# Residue swaps in a minibinder against an Lrp/AsnC family regulator

The target was an Lrp/AsnC family transcriptional regulator from Mycetohabitans.

Target sequence, possibly a single domain: MELAEAIRLSPAQTLRRHRRLEELGLIKRYEARLNAPQLGIGVVAFIHVTVERGHIHNMARFRELVAELAQIQECFSVTGDIDYVLKVVARDLKALSAFLLDTLQIPGVSKVRSSVCLDEIKCTSALPLEL

Starting minibinder: SDELPKSVDWDIDFNASEAEQYASARKFLNALRAVYDLARRQGASERLIRNIANFIELQEEFIREQFPGVEAEEEQ

Predicted structure:
């Protein structure tokens, strides 16, 4: 043993706390954080989607794409002049271009703006507990 | 002051004319070129500079493949 037990929780205490959080529903799931460049993911982009005003009730195909495509990592409905923001990953810019032009060109989607990321400053799934 | 932008934008209007879509694709390419020049001047990492250069090369290829008539006319 390291003297870690002298200044922190034992393994048994740590396991009990994790199980209690799971029982309370505060932990939804566990995920590994993977190394995207080593897996061949060279592009991350945030895509802003504008829906045609008359198509609001006919966005079922868009929701299906979001649910089906692992390439779409996140999707949020937002306030303002755009309707949705997607976080999308791709092998390279050619793959991103095909996604924008072939996959997102569906009824109801009039415009997209793809903000292609140059640098990742911070990326965390950790929630701040003092909000 | 001369900090690199964190992203570069490509605007696509699916209802726009071919000429407008070409202009948007060129605008994105020109923005990538500007960021490339800035990154080199600021001594950004070799990996970042190579990534931007690769984006430029792929966007140039895209424009040649998707807008061959328009690009040819501009070059003359």
């Amino acid at each position: 043993m390291e003297l870690a037990e002298a200044i922190r929780l034992s393994p048994a205490q740590t396991l009990r706390r994790h199980r209690r959080l799971e029982e309370l529903g505060l932990i939804k799931r566990y995920e590994a954080r993977l190394n995207a460049p080593q897996l061949g993911i060279g592009v991350v982009a945030f895509i802003h989607v504008t829906v045609e005003r008359g198509h609001i009730h006919n966005m079922a195909r868009f929701r299906e794409l979001v649910a089906e495509l692992a390439q779409i990592q996140e999707c949020f409905s937002v306030t303002g002049d755009i309707d949705y923001v997607l976080k999308v990953v791709a092998r390279d810019l050619k793959a991103l271009s095909a996604f924008l032009l072939d996959t997102l060109q569906i009824p109801g989607v009039s415009k997209v703006r793809s903000s292609v990321c140059l640098d990742e400053i911070k990326c965390t799934s950790a929630l701040p507990l003092e909000l | 002051s001369d900090e690199l932008p964190k992203s570069v934008d490509w605007d696509i209007d699916f209802n726009a004319s071919e000429a407008e879509q070409y202009a948007s694709a060129r605008k994105f390419l020109n923005a990538l070129r500007a960021v490339y020049d800035l990154a080199r001047r600021q001594g950004a990492s070799e990996r970042l500079i190579r990534n931007i250069a690769n984006f430029i090369e792929l966007q140039e290829e895209f424009i040649r493949e998707q807008f061959p008539g328009v690009e040819a006319e501009e070059e003359q």

All structures and effects here come from a structure prediction model and its assessment of the interface, not from measurement.

## I12→L and E61→I

Binder I12, on the strand, lay against target L100, L101 and V112, while E61 on the second helix only grazed target K94. With I12→L and E61→I, predicted affinity fell sharply below that of the parent, the starting design. Leucine kept the same partners and the backbone hydrogen bond to V112, and I61 made no lasting contact, so the contacts hardly explain the drop.

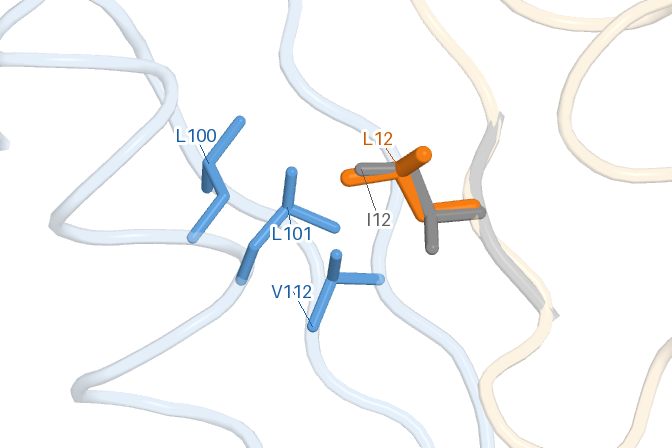
Binder I12→L, with the old side chain gray, the new one orange, and target L100, L101 and V112 blue. In every panel, a dashed line is a polar contact in that particular model; the text follows the consensus of the predictions, so the two can differ.

## W10→H

W10→H replaced a strand tryptophan that rested on target S97 and L100 and paired its backbone with S114. Predicted affinity was far lower. The variant could not be placed reliably, but histidine was probably too small and polar to cover that part of the target helix.

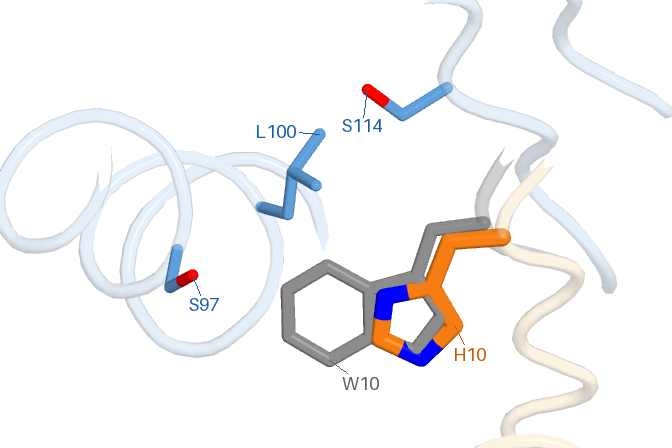
Binder W10→H beside target S97, L100 and S114.

## D9→E, W10→L, F55→L and L58→G

On the strand, D9 touched target R113 and S115, and W10 touched S97 and L100. On the second helix, F55 covered target V43, L93, V116 and L118, and L58 met D92 and L93. Swapping all four lowered predicted affinity.

E9 gained a salt bridge to target R113, but L10 kept only its backbone bond, L55 reached just L93 and V116, and G58 made little contact. Lost hydrophobic burial was a plausible cause, though no single swap could be blamed.

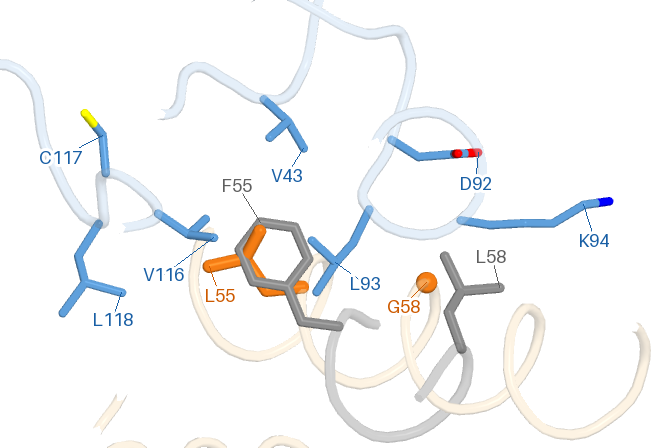
Binder F55→L and L58→G with target V43, D92, L93, K94 and V116 to L118.

## D9→E, D11→E, Y22→W and F55→L

This variant lengthened two aspartates that met target R113, D11 through a salt bridge. It also trimmed F55 over the target's L93 and V116 patch and enlarged Y22, a first-helix residue with no lasting target contact. Predicted affinity fell steeply. No dependable binding geometry emerged, leaving the cause unresolved.

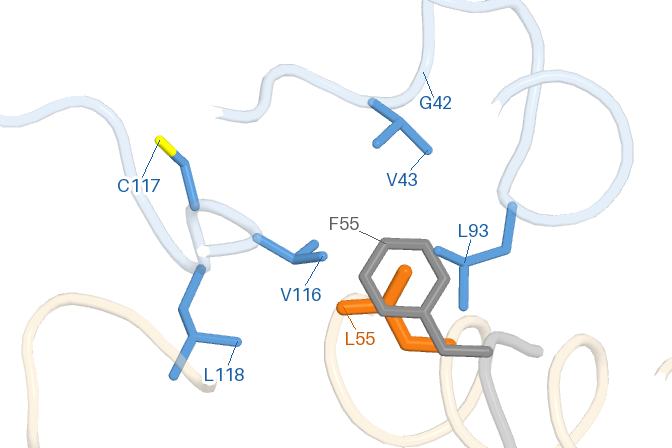
Binder F55→L near target G42, V43, L93 and V116 to L118.

## D11→E

Taken alone, D11→E added a methylene to the side chain that paired with target R113. Predicted affinity was lower than the parent's. Glutamate still touched R113, but its salt bridge moved to target K111, suggesting that reach mattered here as well as charge.

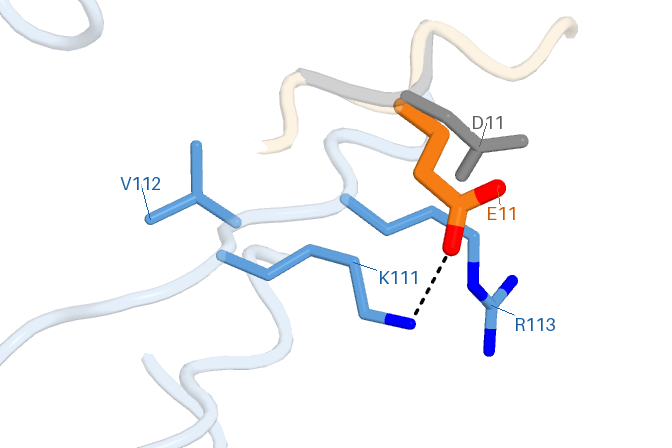
Binder D11→E opposite target K111, V112 and R113.

## V8→L and D11→Y

Both swaps lay on the strand, where V8 paired its backbone with target V116 and leaned on L118, and D11 engaged target R113. The variant had much lower predicted affinity and no trustworthy placement. Losing the charge pair, or crowding the strand with larger side chains, may have been responsible.

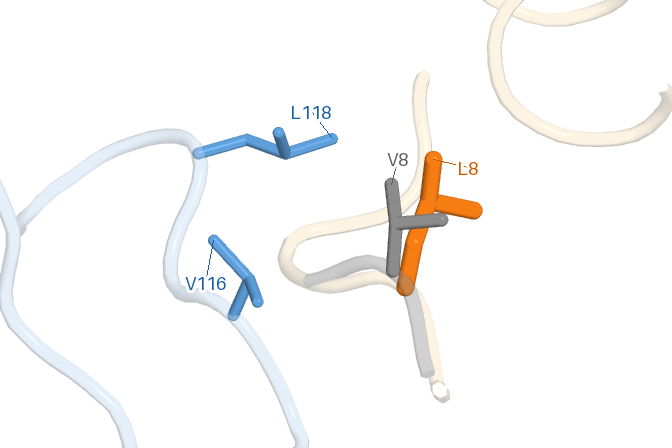
Binder V8→L beside target V116 and L118.

## P5→Q, D9→Q, D13→K and E61→S

Loop residue P5 and helical E61 only brushed target L118 and K94, respectively. On the strand, D9 contacted target R113 and S115, and D13 lay against K111. When all four were replaced, predicted affinity fell a long way. The binding mode was uncertain, but removing three acids and adding a lysine would be expected to suit these basic neighbours poorly.

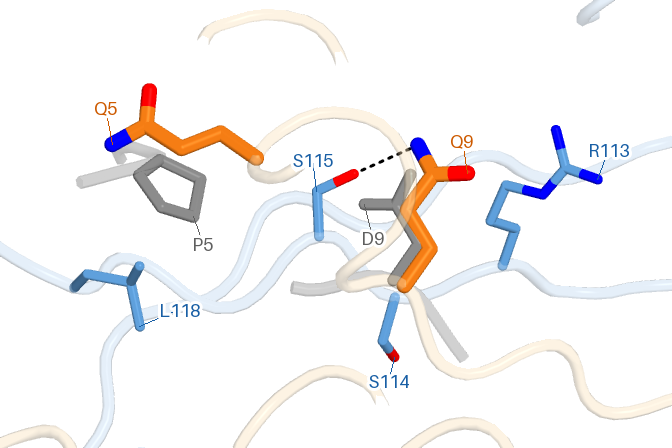
Binder D9→Q and P5→Q with target R113, S114, S115 and L118.

## I12→M and I52→K

I12→M altered the strand's contact with target L100, L101 and V112, and I52→K changed a second-helix residue at the edge of target L118. Predicted affinity came out far lower, and the model settled on no clear complex. Methionine lacks the β-branching that favors strands, and lysine may have put a charge in nonpolar surroundings; either could have contributed.

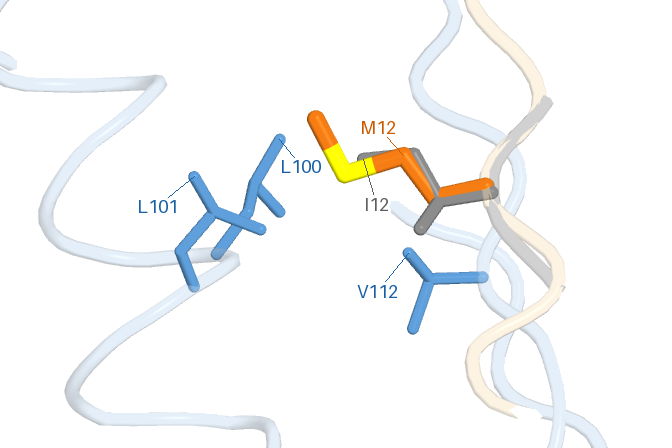
Binder I12→M against target L100, L101 and V112.

## L58→G

By itself, L58→G removed the second-helix side chain that sat against target D92 and L93. Predicted affinity rose, and this variant became the parent.

Glycine scarcely touched target L93 and K94, but binder Q59 gained a hydrogen bond to target S97, and binder F62 spread onto K94 and A98. Binder K6 and S7 meanwhile lost their contacts. Glycine usually costs a helix some stability, but shedding bulk here probably let the neighbouring residues seat better.

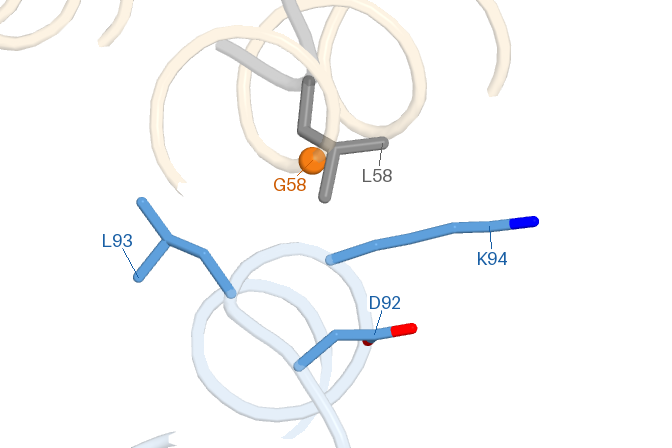
Binder L58→G facing target D92, L93 and K94.

## F14→R and L48→G

F14, in the loop after the strand, nestled among target L101, L104, Q105, V109, S110 and V112. L48 on the second helix had touched target L118 in the starting design. With arginine and glycine in their places, predicted affinity fell far below the new parent's. No reliable arrangement was found; a charge in a largely hydrophobic pocket and the loss of the leucine were both plausible costs.

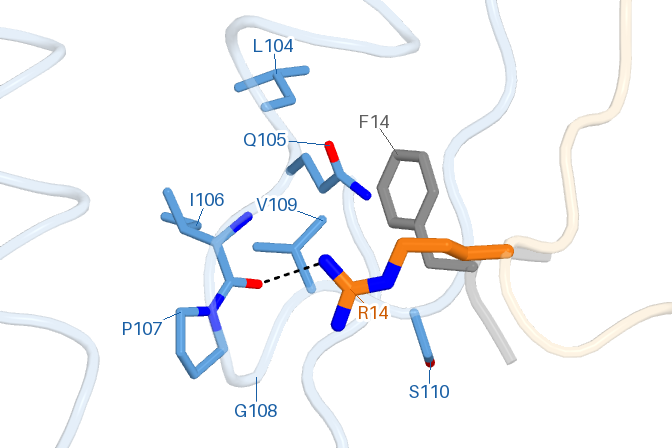
Binder F14→R beside the target segment from L104 to S110.

## W10→N, D13→T, E61→Y and F62→W

In the parent, W10 covered target S97, L100 and L101, and D13 met target K111. From the second helix, E61 touched target K94, and F62 spanned K94, S97, A98 and L101. The four swaps left predicted affinity much lower.

Y61 and W62 kept their predecessors' partners, whereas N10 retained only its backbone bond and T13 made marginal contact. Binder I12 and Q66 also lost target L101. Removing W10 was a likely contributor, given the result of W10→H.

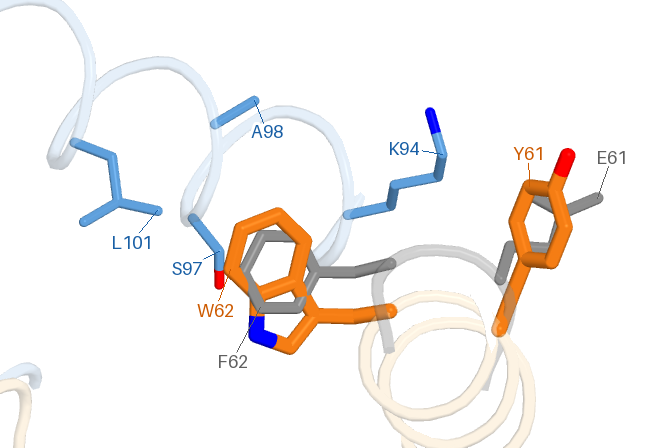
Binder F62→W and E61→Y with target K94, S97, A98 and L101.

## D9→A and F62→Y

D9→A shortened a residue that touched target R113 and hydrogen-bonded to S115, while F62→Y added a hydroxyl to the ring lying along the target helix from K94 to L101. Predicted affinity fell heavily. Alanine touched only R113, tyrosine kept only S97 and L101, and binder Q59 lost its bond to S97. The hydroxyl may have shifted the helix, but its effect could not be separated from that of the alanine.

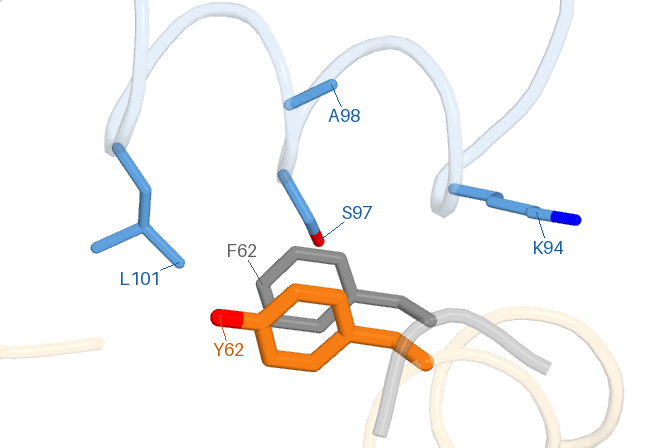
Binder F62→Y against target K94, S97, A98 and L101.

## F62→H

F62→H placed a smaller, polar ring where phenylalanine had covered target K94, S97, A98 and L101. This one swap made predicted affinity far lower. Histidine reached only S97 and the hydrogen bond from binder Q59 disappeared, although binder E61 gained a salt bridge to target K94. That face of the target seemed to need broad nonpolar cover.

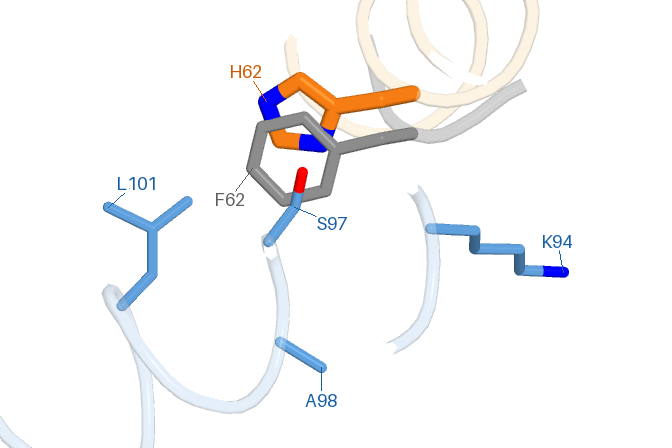
Binder F62→H with target K94, S97, A98 and L101.

## D9→E

D9→E, now on its own, extended the acid that contacted target R113 and S115. Predicted affinity was essentially unchanged, and the parent was kept. Glutamate preserved the hydrogen bond to S115 and added a salt bridge to R113, while binder I12 lost target L101. These changes may have cancelled, or the new charge pair may have been worth little in water.

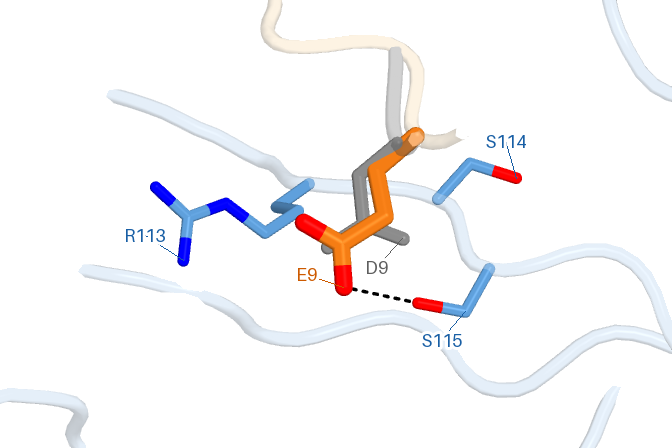
Binder D9→E opposite target R113, S114 and S115.

## F14→S

F14→S took the ring out of the pocket lined by target L101, L104, V109 and V112. Predicted affinity fell. Serine kept the backbone pairing with target S110 and hydrogen-bonded to Q105 and the main chain of V109 and S110, but these polar contacts apparently could not replace the buried ring.

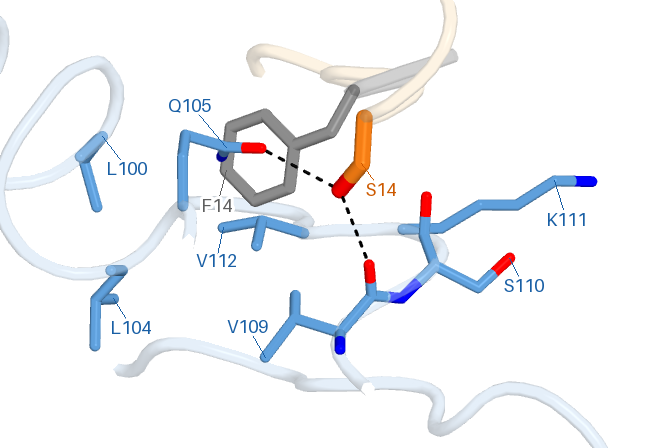
Binder F14→S among target L100, L104, Q105 and V109 to V112.

## F14→Y and Q66→R

F14→Y added a hydroxyl to the ring in that same pocket, and Q66→R put a charge on a second-helix residue that leaned on target L101. Predicted affinity was higher, and both swaps passed into the parent.

Tyrosine kept the ring's contacts, added target K111 and hydrogen-bonded to the backbone of target L100. Arginine stayed on L101 and formed a salt bridge with target D102. Binder Q21 also reached L101, and binder E61 paired with target K94. Each swap added a polar interaction without giving up packing, so either or both could have helped.

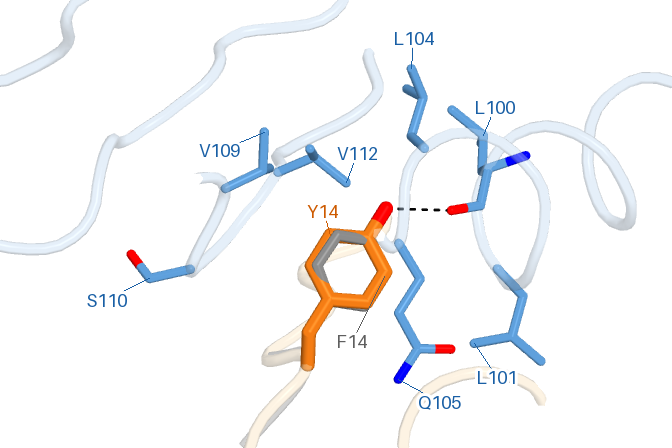
Binder F14→Y among target L100, L101, L104, Q105, V109, S110 and V112.

## Y14→Q and R66→I

This variant replaced both new residues: Y14, which filled the pocket and bonded to target L100, and R66, which met target L101 and D102. The result was lower predicted affinity. Glutamine bonded to the backbone of target L100 and L104 but no longer packed against L101 or L104, and isoleucine found no stable partner. Thinner cover of L101 and the missing salt bridge were both likely costs.

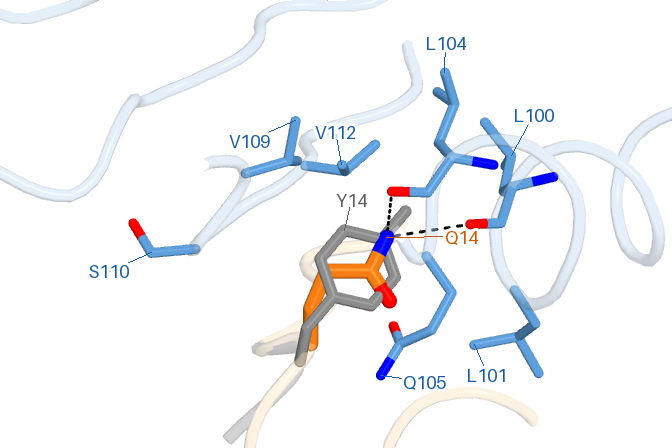
Binder Y14→Q with target L100, L101, L104, Q105, V109, S110 and V112.

## K6→D, N51→H, I52→L and F55→L

In the parent, loop residue K6 had no lasting target contact. On the second helix, N51 and I52 just grazed target L118, and F55 covered target V43, L93, V116 and L118. Predicted affinity rose with the four swaps, and all were kept.

D6 paired its backbone with target L118, H51 and L52 both packed against that leucine, and H51 hydrogen-bonded to the backbone of target C117. L55 gave up L118 but held the rest of its patch, and binder S7 and V8 regained their contacts with the target. The group probably fitted more closely around L118, though no swap could be credited individually.

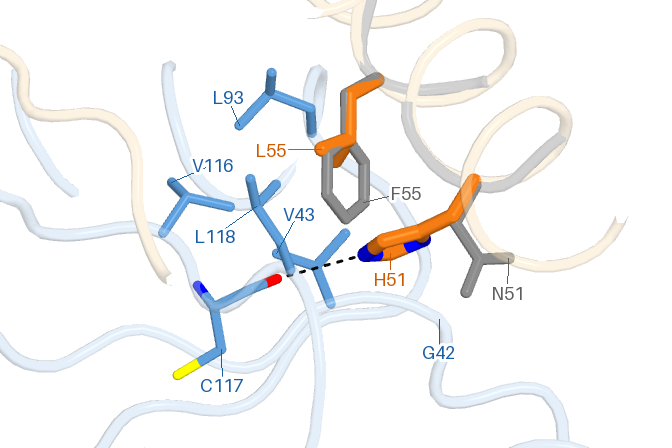
Binder F55→L and N51→H near target G42, V43, L93 and V116 to L118.

## The final design and what the target favored

That last variant was the best overall, with far higher predicted affinity than the start. It carried K6→D, F14→Y, N51→H, I52→L, F55→L, L58→G and Q66→R.

Final sequence: SDELPDSVDWDIDYNASEAEQYASARKFLNALRAVYDLARRQGASERLIRHLANLIEGQEEFIRERFPGVEAEEEQ

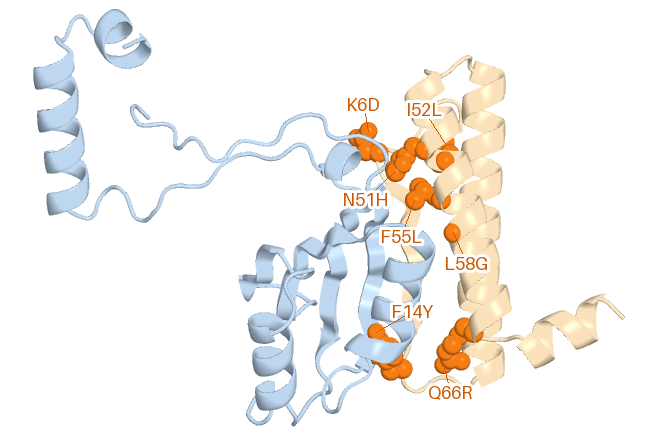
The final complex, with the target pale blue, the binder pale orange and the side chains that differ from the start as orange spheres.

The predictions favored a binder whose residues 6 to 14 paired, backbone to backbone, with the target from L118 back to S110. Along that stretch they favored a large aromatic at W10, a short acid at D11 facing target R113, and an aromatic ring at 14, where tyrosine could also bond to the target backbone. Position 9 accepted either acid. I12 seemed best retained, although it was never changed alone.

On the binder's second helix, they favored glycine over leucine at 58 and a nonpolar phenyl ring at 62. Arginine at 66, facing target D102, and the H51, L52 and L55 cluster near target V116 and L118 were supported only in combination with other swaps. The changes to avoid were smaller, polar side chains at binder positions 10, 14 and 62 and, less certainly, removal of the strand's acids. New hydrogen bonds and salt bridges accompanied higher predicted affinity only when those aromatic anchors stayed in place.